User: An alanine, with hardly any side chain to grip, lies on a helix at the heart of this site. The target is a DUF6292 domain-containing protein from Actinoplanes, possibly just one domain of it, and the binder is a nanobody, numbered sequentially.

Target: MTPWEYLRAVAEALEAAGVAVADWRADDDEGWIPFDRARPSAVTWDYDQAGLGWSAQTGWYLLLITSPGRRVSRPLPATATAEPSVVVAAVLDCR

Starting nanobody: QVQLQESGGGLVQPGGSLRLSCAASGRISSRNIASWFRQAPGKEREFVAVALLSGGKTFYADSVQGRFTVSRDDAKNTVYLQMNSLKPEDTAVYYCAIVVVIGRFKSEVYWGQGTQVTVSA

Predicted structure:
Amino acid sequence: MTPWEYLRAVAEALEAAGVAVADWRADDDEGWIPFDRARPSAVTWDYDQAGLGWSAQTGWYLLLITSPGRRVSRPLPATATAEPSVVVAAVLDCR
Amino acid sequence: QVQLQESGGGLVQPGGSLRLSCAASGRISSRNIASWFRQAPGKEREFVAVALLSGGKTFYADSVQGRFTVSRDDAKNTVYLQMNSLKPEDTAVYYCAIVVVIGRFKSEVYWGQGTQVTVSA
């Protein structure tokens, strides 16, 4: 299983659970799933950008970014190998 | 393989109520996430409600909060959406979706075919 396939699976599960996502990207050790602020979503944050970060070493985290460059990173209770439904539940609980 | 079938839609007056059902064929692990979406003509599909795991938390779109209730009967593999105080803006085809854990790193997503809800005076 590649990081690309894993993040795709998580992004699909997020969409099906009502968390609107705009895209997904992955490289060797890190990934990013930006939320889509243009669509209704089960979770929203009052930031210019929001999304999920993934680290192969430390797991999932919420990244919230406000222009000009203020950012907040909040670890989620989901490991780097967590099942996609576990990641979704962690996001929904983080609101 | 799992198939989902929505039912319970229909024509109702503003202020009325409907209860939608989403029945799953086949066996589904109780460790799943069930959700409802809707799509009005000419608009994109939008989130309505989600229920985490059996007995878990529920979340709602702002537009339906306080009026709609999602619930689950895992013994019957069925998810419900109780819709009260219906408004014309609730007119849409309603779809259910279920995310099922398949393996350690994989889940599958199943979608229903939809049921029409029309709220009109």

How do they meet?

Reply: That alanine is the target's A16, whose backbone hydrogen-bonds to the nanobody's S35. Hydrophobic binder residues cover the surrounding helices, while the binder's R31 and K57 form salt bridges with the target's E83 and D93. All structures and binding changes here come from computation, not from observation.

User: What does S54L do in the nanobody's CDR2?

Reply: It gives a better predicted binder, which becomes the current lead. Neither serine nor leucine holds a steady contact with the target in this candidate, so the contacts leave the gain unexplained.

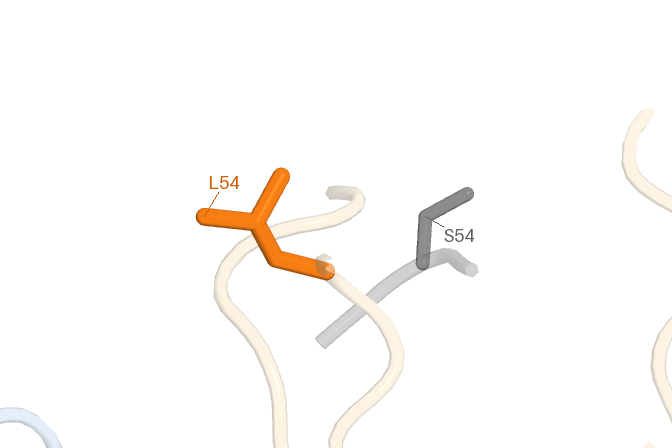
S54L, with no target residue near enough to draw; close-ups show old side chains in gray, new ones in orange and target residues in blue. The close-ups each come from a single predicted structure, whose polar contacts are dashed; the text counts only contacts that most of the models share.

User: How about V99L with R104G, both in CDR3?

Reply: The pair is predicted to be harmless but no help, so the lead stands. Leucine keeps valine's contact with the target's A13 and trades A16 for S85. Position 104 goes from grazing the target's T81 to grazing E83, and the binder's F59 loses the target's R95. The packing seems rearranged more than improved.

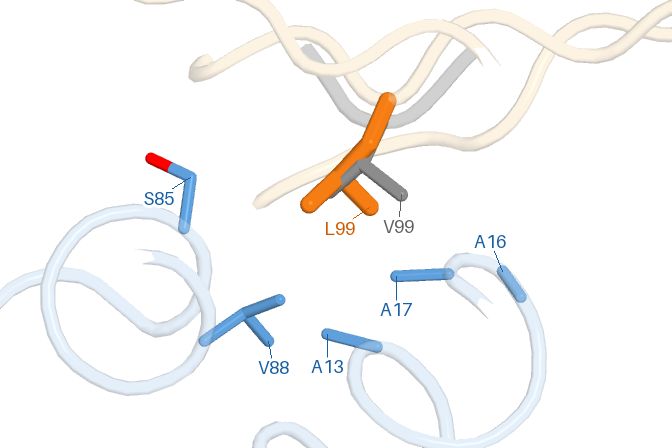
V99L among the target's A13, A16, A17, S85 and V88.

User: And V50Y in CDR2 with F105V in CDR3?

Reply: Predicted binding is far weaker, and both are dropped. In the lead, V50 rests on the target's A17, and F105 lies against M1, Y6 and T81. Tyrosine may crowd the first spot, or valine may underfill the second, but the candidate has no reliable placement to show which.

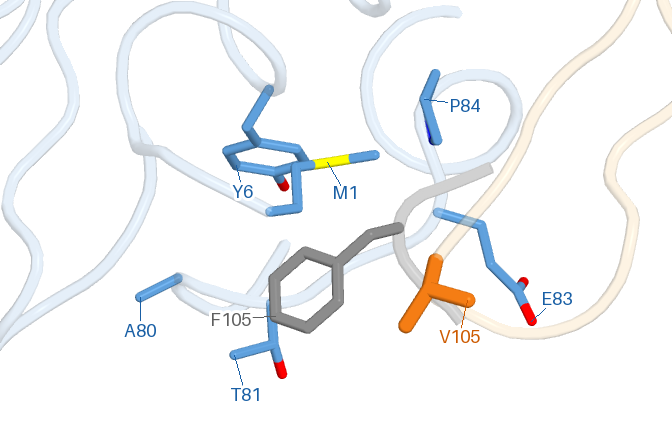
F105V with the target's M1, Y6, T81 and P84.

User: What happens with R31E and S35N in CDR1?

Reply: Computed binding goes down sharply, so the lead is unchanged. Glutamate replaces the salt bridge to the target's E83 with a like charge. Asparagine can still hydrogen-bond, but may be too long to meet the A16 backbone as serine does. Either could explain why the model finds no convincing complex.

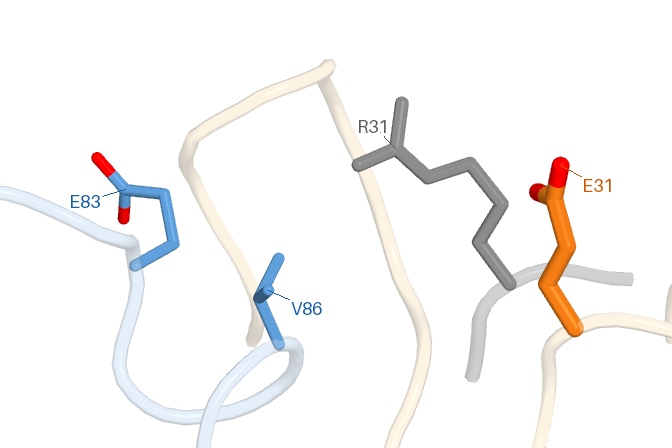
R31E beside the target's E83 and V86.

User: What if S35F is paired with F105Q?

Reply: This candidate is much less likely to bind, by the model, and is set aside. Phenylalanine cannot make serine's hydrogen bond and needs far more room against the target's helix. Glutamine puts a polar group where a ring covered the target's M1 and Y6. The arrangement is too uncertain to separate these effects.

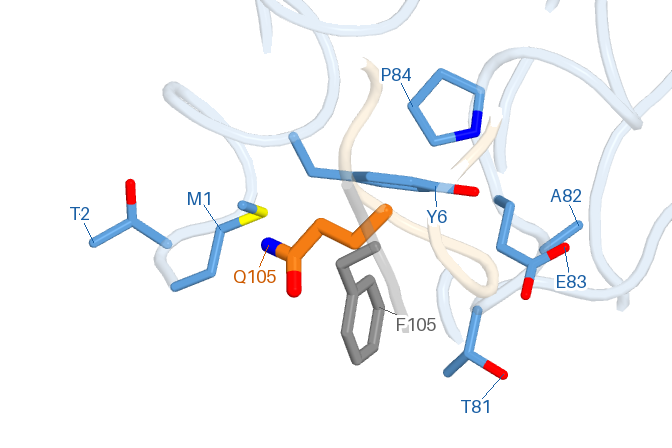
F105Q near the target's M1, Y6, T81 and P84.

User: How do the CDR3 neighbours R104A and F105R fare?

Reply: Predicted binding is about the same, and the current lead stays. Alanine gives up only a faint touch on the target's T81. Arginine at 105 loses M1 but still lies against Y6 and T81, plausibly using its long stem and flat tip. An aromatic ring therefore looks dispensable there, at least in this pairing.

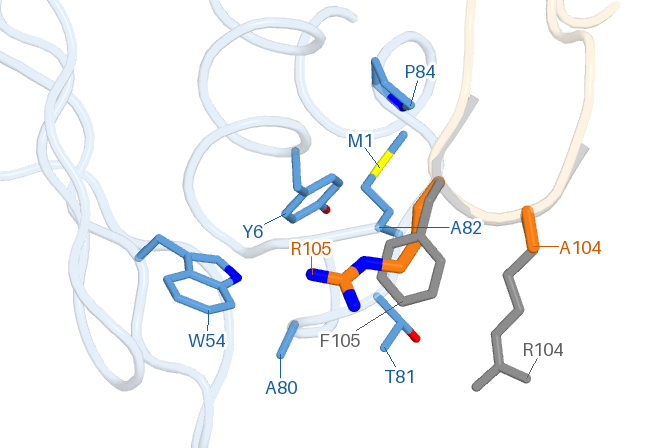
F105R and R104A with the target's M1, Y6, T81 and P84.

User: What about L52F in CDR2 with V99H in CDR3?

Reply: Together they are predicted to be very harmful, and neither is kept. L52 sits against the target's A89 and L92, and V99 against A13 and A16. Alanine-rich helices let a partner come close, so rigid rings might hold the surfaces apart. That is only an inference, since the candidate cannot be placed with confidence.

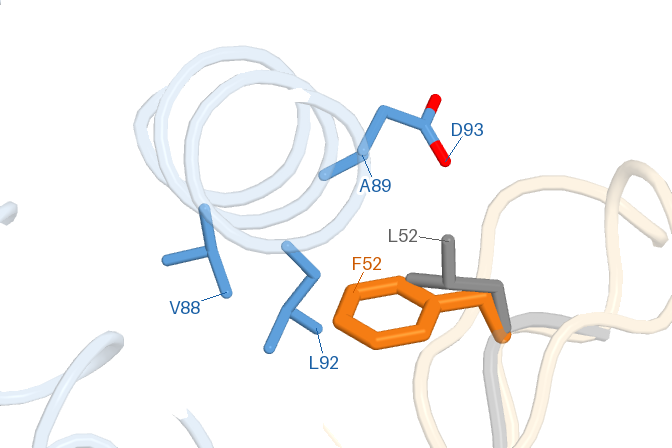
L52F by the target's V88, A89, L92 and D93.

User: And two prolines, K57P in CDR2 and V99P?

Reply: The result is a far poorer predicted binder, with no dependable binding position, and it is discarded. K57P removes both the packing and the salt bridge with the target's D93. V99P alters a residue facing A13 and A16. Proline also restricts the backbone and lacks an amide hydrogen, so either loop could be distorted.

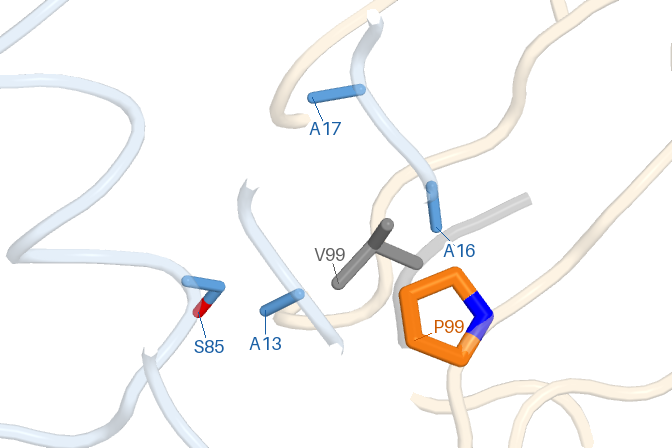
V99P with the target's A13, A16, A17 and S85.

User: Does S35Y with F105M change anything?

Reply: Yes, predicted binding is much weaker, so the lead holds. Tyrosine has a hydroxyl, like serine, but carries it much farther out, probably overshooting the target's A16 backbone. Methionine seems a reasonable hydrophobic partner for the target's M1 and Y6, which makes S35Y the likelier cause, though no trustworthy structure confirms it.

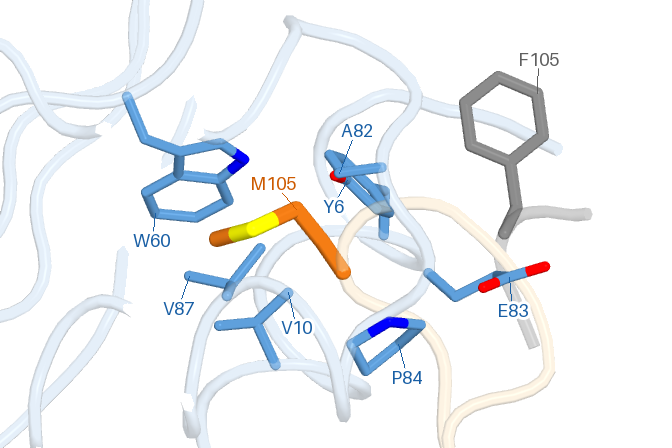
F105M near the target's Y6, E83 and P84.

User: What comes of I33F in CDR1 with V99T?

Reply: Computed binding falls steeply, and both mutations are left behind. I33 fits against the target's A17, S85 and V88, where two helices meet and a ring may be too bulky. Threonine keeps valine's shape but brings a hydroxyl to the methyl groups of A13 and A16. The model cannot settle on a complex, so both explanations stay tentative.

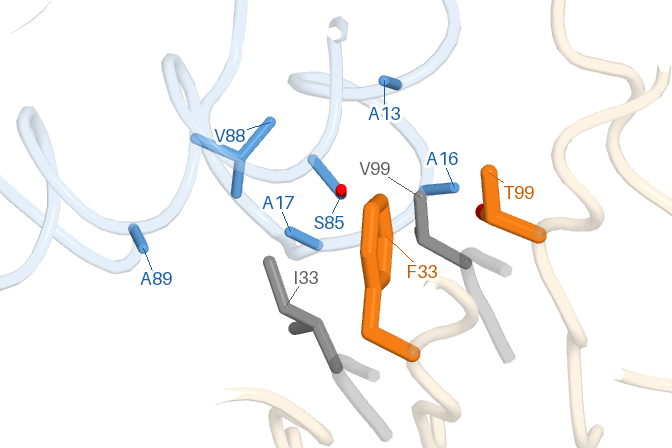
I33F and V99T among the target's A13, A16, A17, S85 and V88.

User: How about G55V in CDR2 with S107T in CDR3?

Reply: Predicted binding is stronger, and this candidate takes over as the current lead. Valine reaches the target's V86, where glycine had no steady contact. Position 107 leaves P84, packing on A9 and hydrogen-bonding to E12, which suits threonine's methyl and hydroxyl.

The whole nanobody also shifts: its I33 trades the target's V88 for A13, F47 trades S41 for A17, and L52 trades L92 for V88. The gain could come from either mutation or from the new seating.

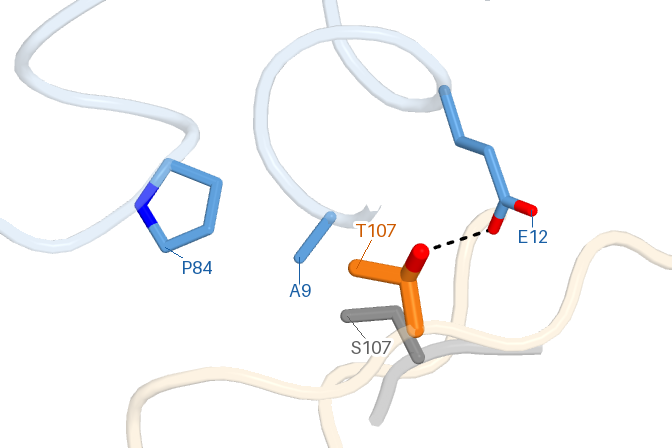
S107T with the target's A9, E12 and P84.

User: What do I33L and S35G do in CDR1?

Reply: They make a much poorer predicted binder and are not adopted. I33 now touches the target's A13 and S85, and leucine branches differently, which could disturb that fit. Glycine removes the hydroxyl that bonds to A16. Neither adds bulk, so sheer size is unlikely to explain why no credible complex emerges.

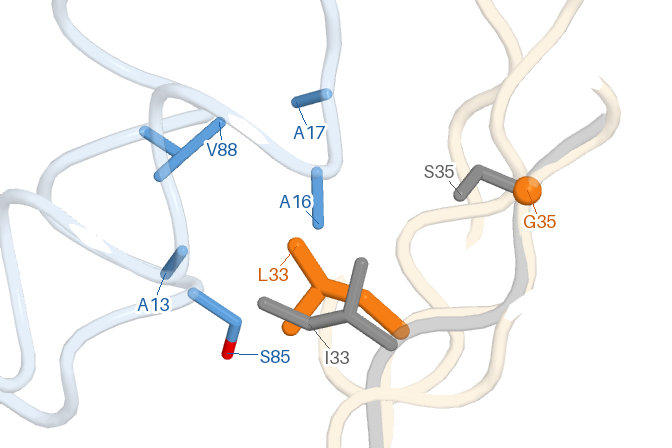
I33L and S35G by the target's A13, A16, A17 and S85.

User: And S35L with F105S?

Reply: By the model, this nanobody is far less likely to bind, and the lead is retained. Leucine cannot hydrogen-bond through its side chain to the target's A16, while serine at 105 probably falls short of M1, which phenylalanine touches in this lead. Its position on the target is unresolved, so the blame cannot be divided.

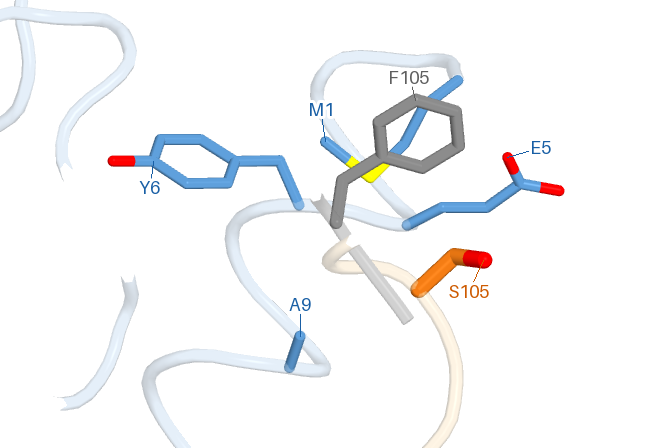
F105S with the target's M1, E5, Y6 and A9.

User: What about adding positive charge, with S35R and CDR3's E108K?

Reply: That combination is predicted to be severely harmful and is not carried forward. E108 has no steady target contact to lose, whereas S35 has its bond to A16. The target's E12 and E15 are nearby, but arginine probably cannot fit the close approach that serine makes. No firm placement is available to check this.

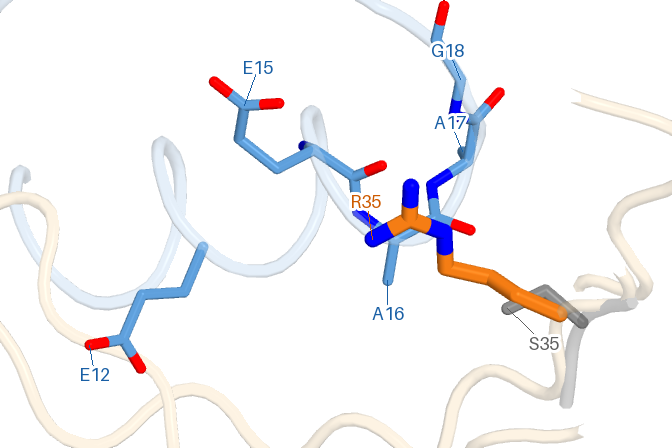
S35R near the target's E12, E15, A16 and G18.

User: What does V99L do alongside V101F in CDR3?

Reply: Computed binding goes up, making this the current lead. Since the shift, V99 only brushes the target's A16, and V101 only brushes E83. Leucine now reaches E12 and A13, and phenylalanine lies on P84, a proline being a good surface for an aromatic ring. The binder's F105 also gains P84, while R104 loses T81.

Larger side chains appear to fill slack here. V99L made no net difference earlier, but its partner and the pose both differ, so neither mutation earns the credit alone.

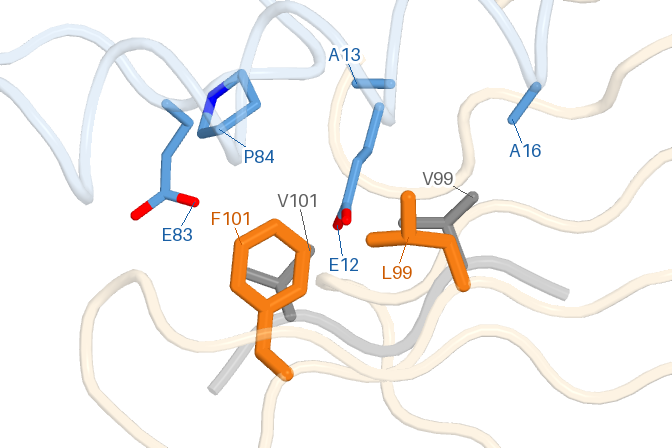
V99L and V101F with the target's E12, A13, A16, E83 and P84.

User: And A34V in CDR1 with T58I in CDR2?

Reply: The pair is predicted to be helpful, and both join the lead. Neither position holds a steady target contact before or after. Elsewhere, the binder's E44 gains the target's P40, Y60 makes a backbone hydrogen bond to R95, and L99 adds A16, while T107 loses A9. The mutations may act indirectly, by adjusting how their neighbours sit.

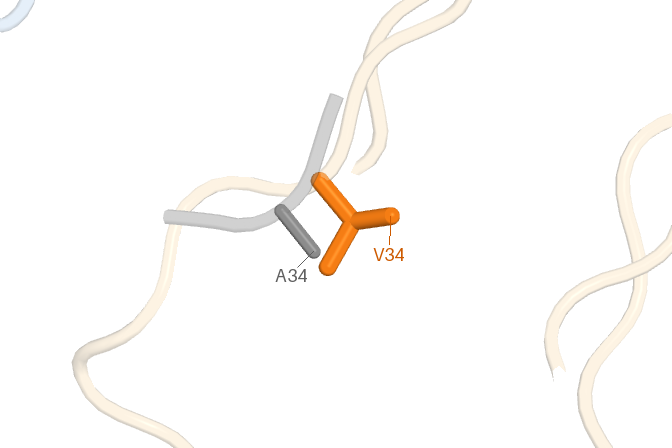
A34V, with no target residue within drawing range.

User: Which design comes out best overall?

Reply: That last candidate, carrying A34V, S54L, G55V, T58I, V99L, V101F and S107T. It is a far better predicted binder than the start, with a confidently modelled interface, in which L54 now touches the target's E83 and S85.

Final nanobody: QVQLQESGGGLVQPGGSLRLSCAASGRISSRNIVSWFRQAPGKEREFVAVALLLVGKIFYADSVQGRFTVSRDDAKNTVYLQMNSLKPEDTAVYYCAILVFIGRFKTEVYWGQGTQVTVSA

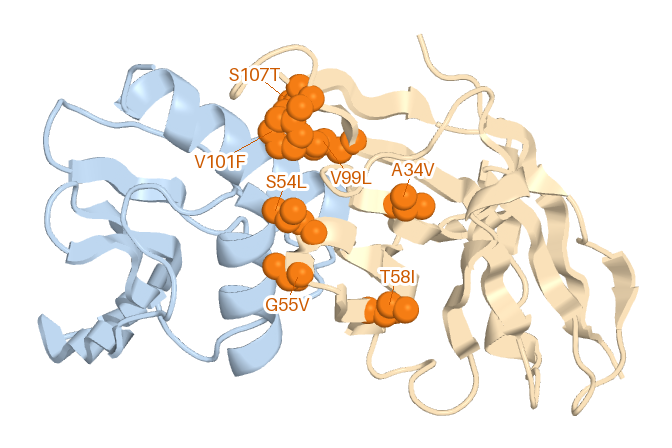
The final complex, with the target pale blue, the binder pale orange and side chains that differ from the start as orange spheres.

User: So what does this target want from a binder?

Reply: The predictions favor close hydrophobic cover of its helices. On the target's A13, A16 and A17, that means aliphatic binder residues I33, V50 and L99, flanked by the framework's F37 and F47. On the other helix, L52, V55 and F59 cover V86, V88, A89 and L92, while F101 and F105 meet P84. Position 105 also accepts arginine in an earlier pose.

They also favor polar anchors: a small serine at 35 for the A16 backbone, threonine at 107 for E12, and positive charges at 31 and 57 for E83 and D93.

The clearest thing to avoid is replacing S35, since every candidate that does so is a far poorer predicted binder. Rings at 33, 50 or 52, proline at 57 or 99, polar residues at 99 and an acid at 31 also look risky. Each of these comes with a second mutation, so the warnings are inferences rather than isolated effects.